Mutating a nanobody against a LuxR family regulator

A tryptophan, sitting just where a helix gives way to a proline-bearing loop, was the landmark of this site on a LuxR family transcriptional regulator from Betaproteobacteria. The binder was a nanobody (VHH), and each variant was built on the best design so far, the incumbent. All structures and effects on binding here came from computational prediction, and none was measured.

Target sequence: MTAPLHLLIVDDHPVVRVGMAQLLRTQREGCEVSEADSLPAAQALLARRPDVALVVLDVHLPGLAPLQALQQLRAEWPLLPVLLMSADSDPLLAMRALDEGAAGWLPKSADVGVLFGALELVLAGGCYLPPFLLQRSAELPEEALTQRQAEVLAELVKGRSNKEIARELGMGEPTVKGHLVTIFRILRVRNRAEAALAGQARLASMRF

Starting nanobody: EVQLVESGGGLVQAGGSLRLSCVASGITLSDHAHAWYRQPPGNERDWVATIVNGLTYYADSVKGRFTVSRDNAKNTLYLQMNSLEPEDTATYYCWDYYYNIWGQGTLVTVSS

Co-folded model of the target and the binder:
């Protein structure tokens, strides 16, 4: 009765994309794997197949800034977890990706066990962090919210949408999204519900 | 309560046109994915069209004949169906991806 697990792999490099798709199909029972070589192809597939449970997305797609594809998919398909893959081990970019709502970051050099472990964690609702981010995150000093970020957080705690926050504070929606990415990172939360809870405590301690 | 309500279905002769409406209440339609599906009598529900972030996508069987659109001011999703064929006979449902909710459907019958 339950539909098979459906994964989408988005990578413009055909050897990587086809190889990973075959690996997933052969090593994971009941797994349907779709492939796209571009963001537009991925968007077209998602439009007809919203049963896709997870996207494995190459960070670097031709003609796109890093994280641009992530940003668009997150806006268009907010319930869809996106696991990023990269040959690049830039910790700042990886941290930004997680702040922007990626379900995880995986090096393309990761072995098969790590890949399947990350997939299972993300499918269970978790977030996969590579070891270099876990060590770095634990060592970072607690970062204070700016006054503008505190104002955005206060509106989020009231249950307002990004559009409503933008209107209340006289800023564009993209600016609100940018603030929320940083706020989630500072609060070390994964979603709006967690941010609302953590934000109540954080704003009370700031005594604005 | 959050709901989607379809209307505009009915009986039409082959070659005719219909415009379906889906009015959202309790939610605001936005740039997230919204779609039309159809369930022909005795068959599975099939994808028809999706609108997301201003972009539109269509099943091959309806491409060129159907147009999906959204009116944010009226909080309404539309499906304009032209050049209707008997195989378009189905109950048509609108769907919101973000809340994962369906309307109750509107029956379209295309006679030959």
């Amino acid at each position: 009765m339950t539909a098979p697990l459906h994964l989408l792999i988005v990578d413009d490099h055909p050897v990587v994309r086809v190889g990973m798709a075959q690996l997933l199909r052969t090593q994971r029972e009941g797994c349907e794997v779709s492939e796209a070589d571009s963001l537009p192809a991925a968007q077209a597939l998602l439009a007809r197949r919203p049963d896709v449970a997870l996207v494995v997305l190459d960070v670097h797609l031709p003609g796109l800034a890093p994280l641009q594809a992530l940003q668009q998919l997150r806006a268009e398909w907010p319930l869809l977890p996106v696991l990023l893959m990269s040959a690049d081990s830039d910790p700042l970019l990886a941290m930004r990706a997680l702040d922007e709502g990626a379900a995880g970051w995986l090096p393309k050099s990761a072995d098969v066990g790590v890949l399947f472990g990350a997939l299972e964690l993300v499918l269970a609702g978790g977030c996969y962090l590579p070891p270099f981010l876990l060590q770095r995150s634990a060592e970072l000093p607690e970062e204070a919210l700016t006054q503008r970020q505190a104002e955005v957080l206060a509106e989020l705690v009231k249950g307002r949408s990004n559009k409503e926050i933008a209107r209340e504070l006289g800023m564009g929606e993209p600016t609100v999204k940018g603030h929320l990415v940083t706020i989630f990172r500072i609060l070390r939360v994964r979603n709006r519900a967690e941010a609302a809870l953590a934000g109540q405590a954080r704003l009370a301690s700031m005594r604005f | 309560e959050v709901q989607l309500v379809e209307s505009g279905g009915g009986l039409v002769q082959a070659g005719g046109s219909l415009r379906l409406s889906c009015v959202a209440s309790g939610i605001t339609l936005s740039d997230h994915a919204h779609a039309w599906y159809r369930q022909p009598p005795g068959n599975e529900r099939d994808w028809v069209a999706t609108i997301v972030n201003g972009l539109t996508y269509y099943a091959d069987s309806v491409k060129g004949r159907f147009t999906v659109s959204r009116d944010n001011a009226k909080n309404t999703l539309y499906l304009q169906m032209n050049s209707l064929e008997p195989e378009d006979t189905a109950t048509y449902y609108c769907w919101d991806y973000y809340y994962n909710i369906w309307g109750q459907g509107t029956l379209v019958t295309v006679s030959s």

Residues are numbered sequentially along each chain, without an antibody numbering scheme. In the starting model, the nanobody's CDR2 and framework W47 lay against the target helix carrying Q43, A44, A47 and R48. CDR1 and part of CDR2 met the stretch from target E76 to P78, while CDR3 reached target P50 and the loop from W77 to L80. Binder A33 made a main-chain hydrogen bond to the backbone of target E76.

1. The T50S mutant, altered in CDR2, looked like a large step backward in predicted binding. Binder T50 had rested against target A47 and hydrogen-bonded to its backbone, but with serine no reliable pose emerged. Serine keeps the hydroxyl and lacks the methyl, so the methyl probably supplied packing or held the hydroxyl in position. The starting design remained the incumbent.

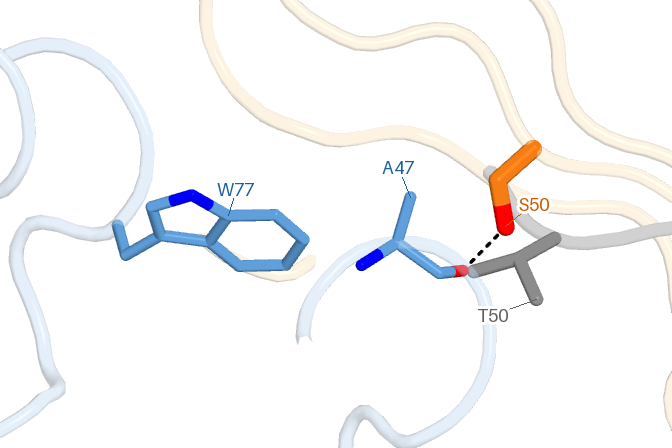
T50S beside target A47 and W77, with the old side chain in gray, the new one in orange and target residues in blue. Throughout, dashed lines are the polar contacts of just the one model drawn; the text goes by what most predictions agree on, which may be fewer bonds.

2. If Y98H were made in CDR3, binding would probably be badly compromised. The tyrosine had lain against target P78, whereas the histidine variant could not be placed with confidence. A smaller, more polar ring may have been a poor partner for this greasy loop.

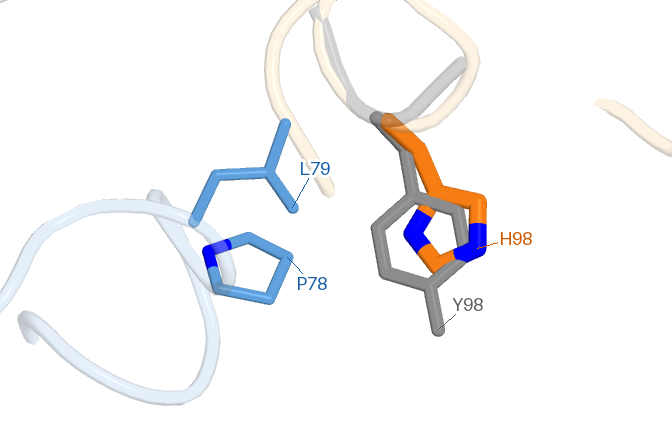
Y98H near target P78 and L79, with the variant laid onto the earlier pose.

3. Predicted binding by the Y97D, Y98F variant trailed far behind that of the incumbent. In CDR3, Y97 had covered target W77, P78 and L79 and hydrogen-bonded to the backbone of L80, while Y98 had touched P78. The double mutant had no dependable pose. Putting a carboxylate against nonpolar residues seemed the harsher change, but this variant could not separate the two.

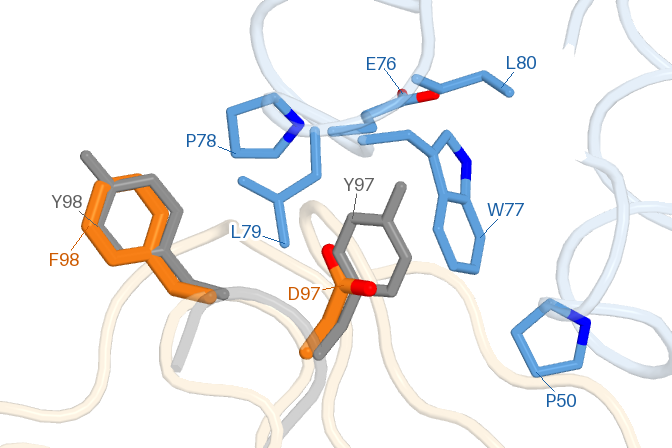
Y97D and Y98F laid onto the earlier pose, with target P50 and E76 through L80.

4. With H32V in CDR1, the binder was predicted to underperform the incumbent. Valine still touched target P78, as histidine had. Elsewhere, binder V52 picked up target W77, Y97 gained a hydrogen bond to the L79 backbone, and Y98 left P78 for target P174. These contacts did not clearly explain the decline, though a short branched side chain may cover a proline less well than a flat ring does.

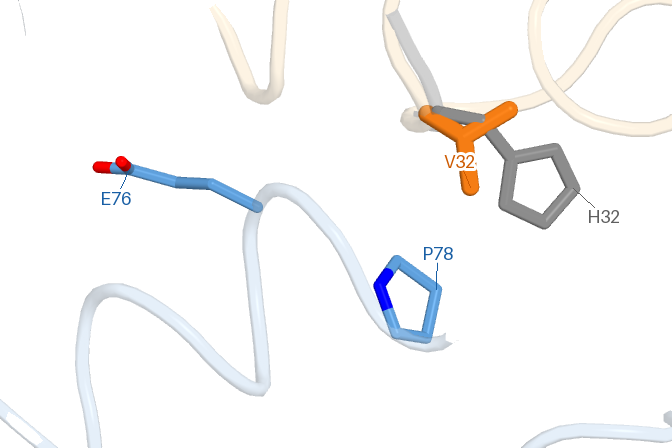
H32V near target E76 and P78, with the old binder laid onto the new pose.

5. The W95Y mutant, in CDR3, looked like a major setback in the prediction. The tryptophan had leaned on target P50, and with tyrosine the docking became uncertain. Aromatic character alone was evidently insufficient, perhaps because the broader indole was needed to reach and cover that proline.

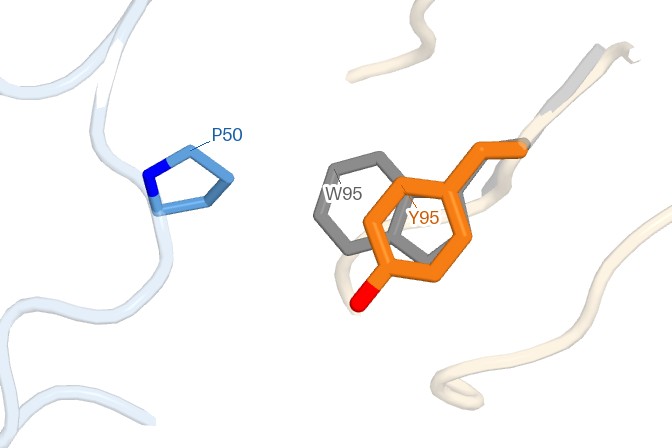
W95Y near target P50, with the variant laid onto the earlier pose.

6. If Y97S were made, binding would be expected to suffer severely. No trustworthy pose remained once the tyrosine spanning target W77, P78 and L79 was gone. Serine offers a hydroxyl too, but on so short a side chain it presumably could neither fill that space nor reproduce the hydrogen bond to the target L80 backbone.

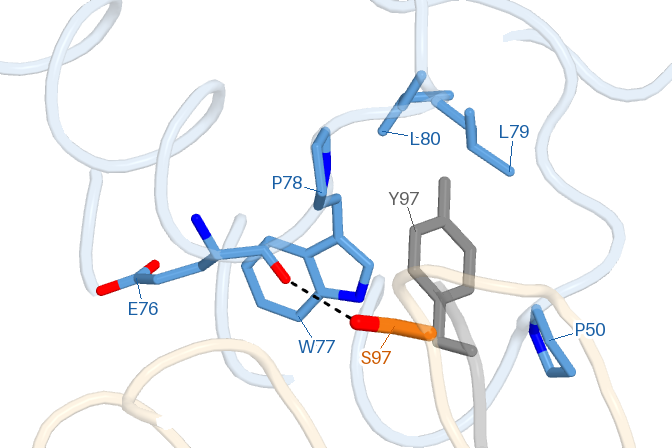
Y97S with target P50 and the stretch from E76 to L80.

7. Modelled binding by the V52Y variant fell far short of the incumbent's. This CDR2 valine had sat against target E76, and the tyrosine version found no convincing placement. The likeliest reading was crowding, with too little room for a large ring beside the end of the target helix.

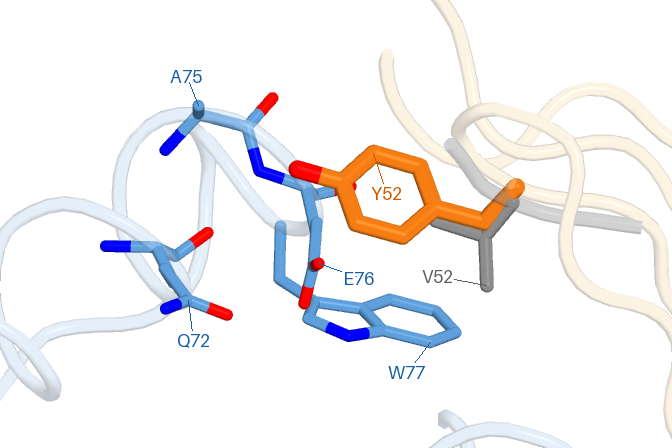
V52Y laid onto the earlier pose, near target Q72, A75, E76 and W77.

8. With Y97D alone, the binder performed far worse than the incumbent in the model. The pose was again unresolved, so the aspartate was enough to produce a collapse like that of variant 3, without any help from Y98F. It removed the ring from target W77, P78 and L79 and probably made burial of this position costly by adding a charge.

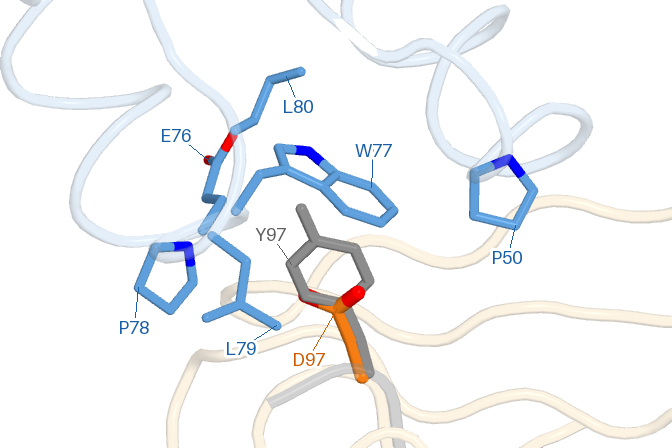
Y97D laid onto the earlier pose, with target P50 and E76 through L80.

9. The N53R, Y97V mutant looked like a steep decline in predicted binding. N53, in CDR2, had touched target E76, and an arginine there could in principle pair with the glutamate, but no credible pose was available to show it. Valine at 97 is nonpolar, yet lacks tyrosine's reach and hydroxyl. Given the other substitutions at 97, I suspected the valine, although neither mutation was tested alone.

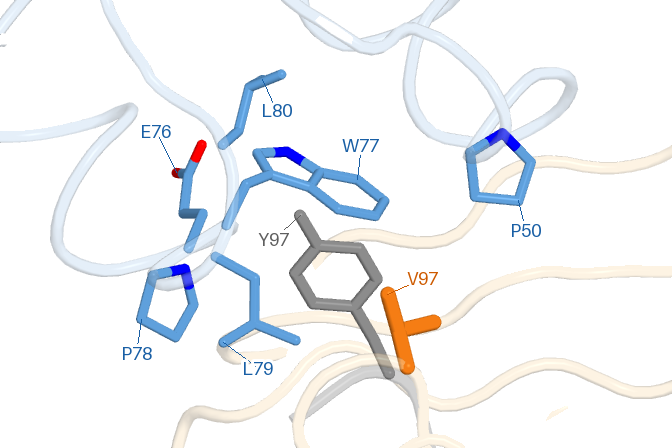
Y97V laid onto the earlier pose, with target P50 and E76 through L80.

10. If Y57L were made in CDR2, binding would probably be greatly weakened. The tyrosine had stretched across target Q43, A44 and A47, while the leucine variant could not be docked reliably. Alanines leave a shallow face on a helix, which a flat ring may cover better than a branched aliphatic group.

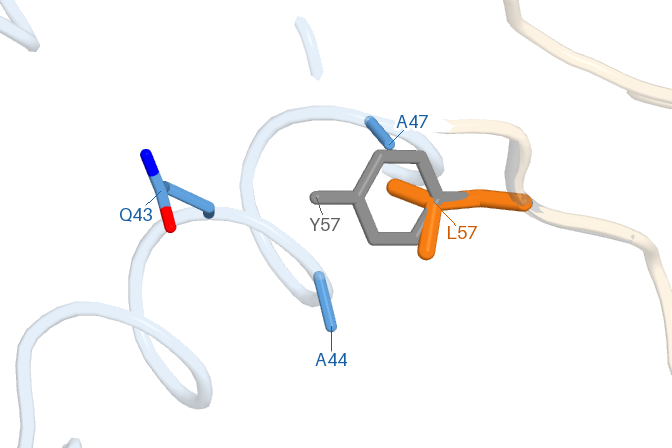
Y57L laid onto the earlier pose, against target Q43, A44 and A47.

11. Predicted binding by the Y57F variant surpassed that of the incumbent. Phenylalanine kept the contacts with target Q43, A44 and A47, and binder Y97 gained a hydrogen bond to the backbone of target L79. Taken with the leucine result, this suggested that the ring was what mattered and that the hydroxyl was dispensable, or even a burden on a largely nonpolar patch. Y57F was carried forward in the new incumbent.

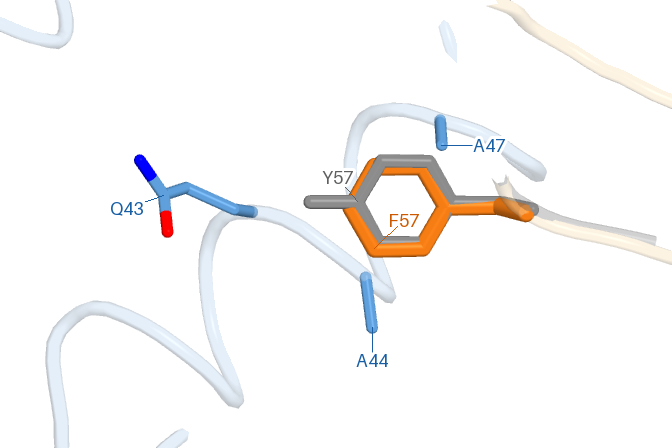
Y57F against target Q43, A44 and A47.

12. With H32Y and Y98L together, the binder was computed to outperform the incumbent. Y32 lay on target P78 as the histidine had, and L98 touched P78 and L79, as Y98 had in the incumbent's model. The unchanged partners did not explain the gain. A larger ring at 32 may have covered the proline better, or leucine may have fitted the nonpolar loop more snugly, but neither could be credited alone. Both mutations were kept.

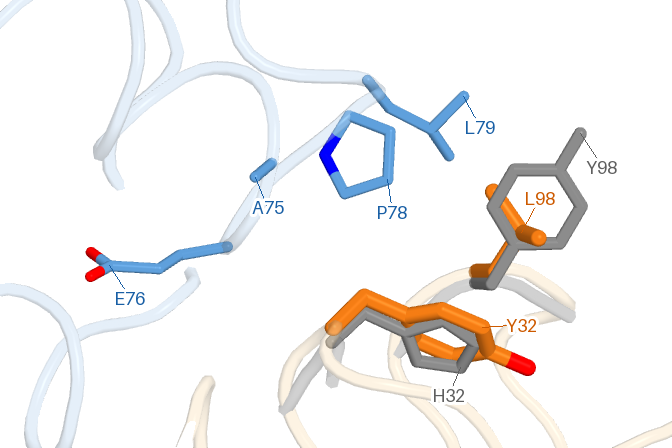
H32Y and Y98L near target A75, E76, P78 and L79.

13. The V52A mutant looked like an improvement in predicted binding. Alanine still touched target E76, and binder W95 now reached target W77 as well as P50. Trimming the side chain may have let the nanobody settle closer, which would also fit the poor showing of tyrosine here. This variant became the incumbent.

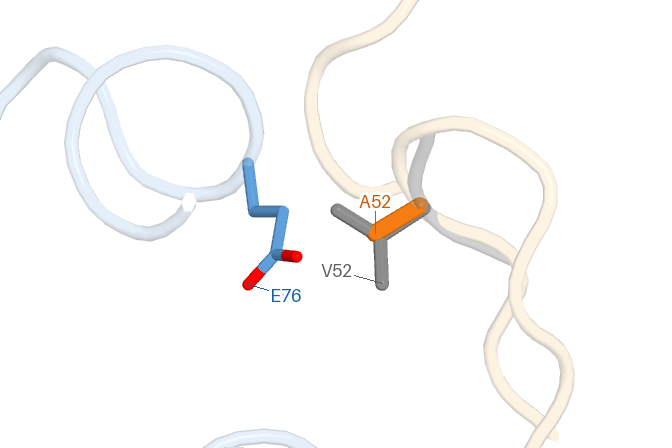
V52A beside target E76, with the old binder laid onto the new pose.

14. If T50P were made, binding would probably be deeply impaired. The threonine's packing and hydrogen bond at target A47 gave way to an uncertain pose. Proline has no hydroxyl and may also have distorted the binder's strand. Together with serine, it suggested that this position needed both the polar and the nonpolar parts of threonine.

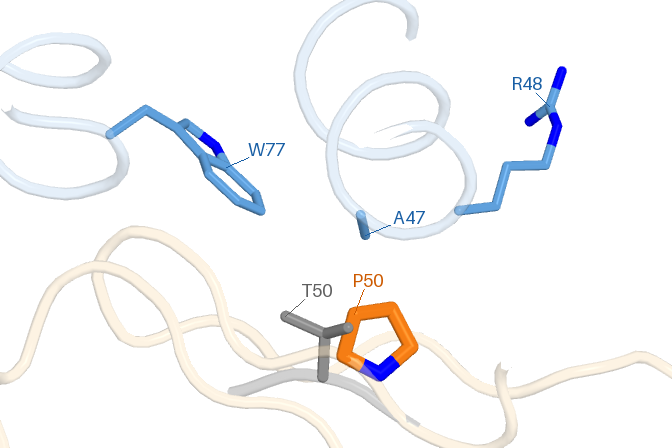
T50P laid onto the earlier pose, near target A47, R48 and W77.

15. Computed binding by the L98A variant lagged far behind that of the incumbent. In the incumbent's model, L98 now bridged target L79 and P174, the latter in a helix distant in sequence. With alanine no pose could be trusted, presumably because a methyl was too short to reach across that hydrophobic gap.

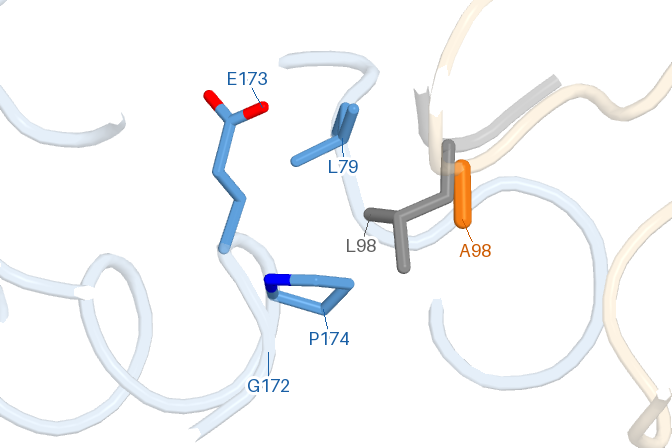
L98A near target L79, G172, E173 and P174.

16. With S30N and A33P in CDR1, the binder was predicted to do far worse than the incumbent. Position 30 had no consistent target contact before or after. P33 touched target E76 and W77, but the main-chain hydrogen bond from A33 to E76 was gone. Binder A52 also lost target E76, W95 lost W77, and L98 lost P174. Proline lacks an amide hydrogen and was the likelier culprit, though the pairing left that unproven.

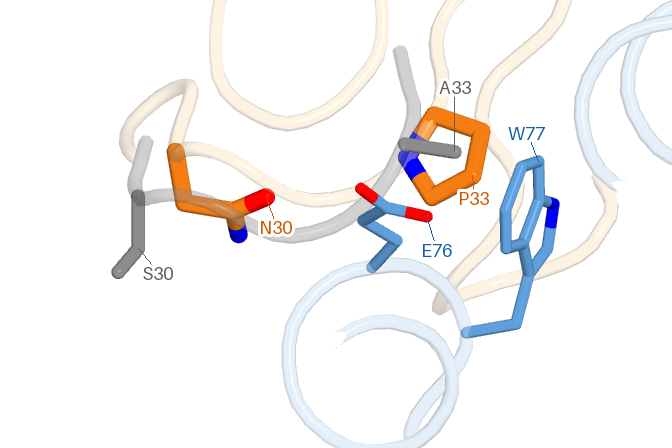
The S30N, A33P variant near target E76 and W77.

17. The L98P mutant looked like a large loss in the model. Leucine's contacts with target L79 and P174 could no longer be assessed, since the complex had no settled pose. Proline is nonpolar but short, and its restricted backbone could also have bent CDR3 right beside Y97.

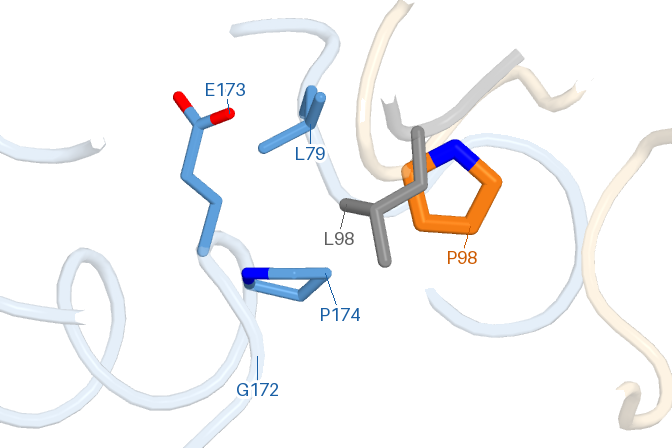
L98P near target L79, G172, E173 and P174.

18. If F57Q were made, binding would be expected to drop sharply. The ring had covered target Q43, A44 and A47, and the glutamine variant had no well-defined placement. A flexible polar side chain seemed ill suited to that face, consistent with a preference for an aromatic ring.

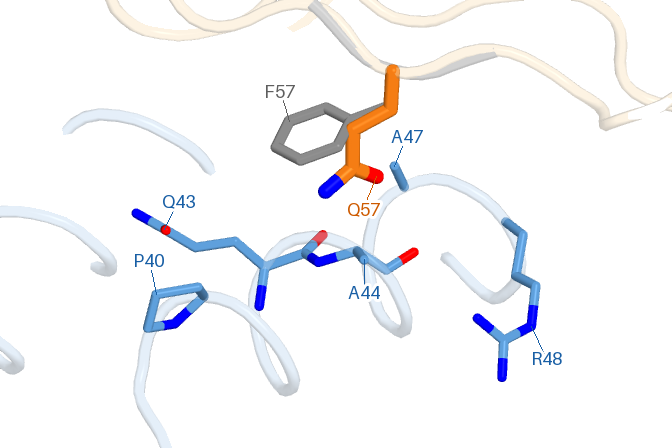
F57Q laid onto the earlier pose, near target P40, Q43, A44, A47 and R48.

The best design overall was variant 13, carrying H32Y, V52A, Y57F and Y98L. Its predicted binding was far better than that of the starting nanobody, and its interface was modelled with confidence.

Final nanobody: EVQLVESGGGLVQAGGSLRLSCVASGITLSDYAHAWYRQPPGNERDWVATIANGLTFYADSVKGRFTVSRDNAKNTLYLQMNSLEPEDTATYYCWDYLYNIWGQGTLVTVSS

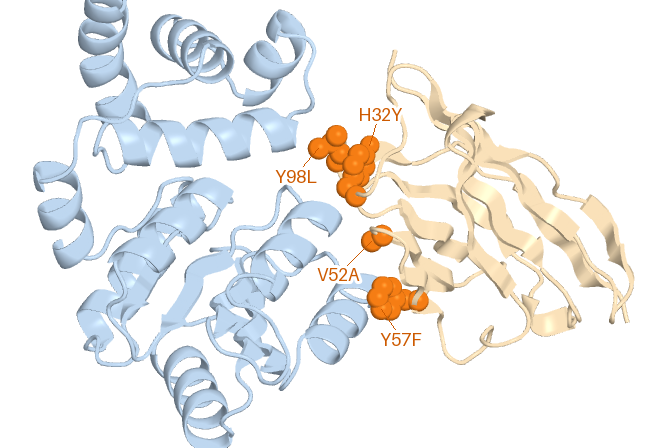
The final complex, with the target in pale blue, the binder in pale orange and the side chains that differ from the start as orange spheres.

For this target, the predictions favored close, mostly nonpolar coverage, supported by hydrogen bonds to the target's backbone. In CDR3, that meant tyrosine at 97, spanning target W77 to L79 and bonding to the main chain of L79 and L80, and tryptophan at 95 against P50 and W77. On the target helix from Q43 to R48, they favored phenylalanine at binder 57 and threonine at 50, alongside framework W47, which was never varied. Near target E76, they favored a small side chain at 52 and retention of A33 with its main-chain bond. Tyrosine at 32 over target P78 and leucine at 98 between L79 and P174 were favored as a pair.

The predictions argued against small or charged residues at binder 97, loss of the ring at 57, a smaller ring at 95, valine at 32, bulk at 52, and short or polar replacements at 98. Even serine was disfavored at 50, and so was proline at 50, at 98 and probably at 33.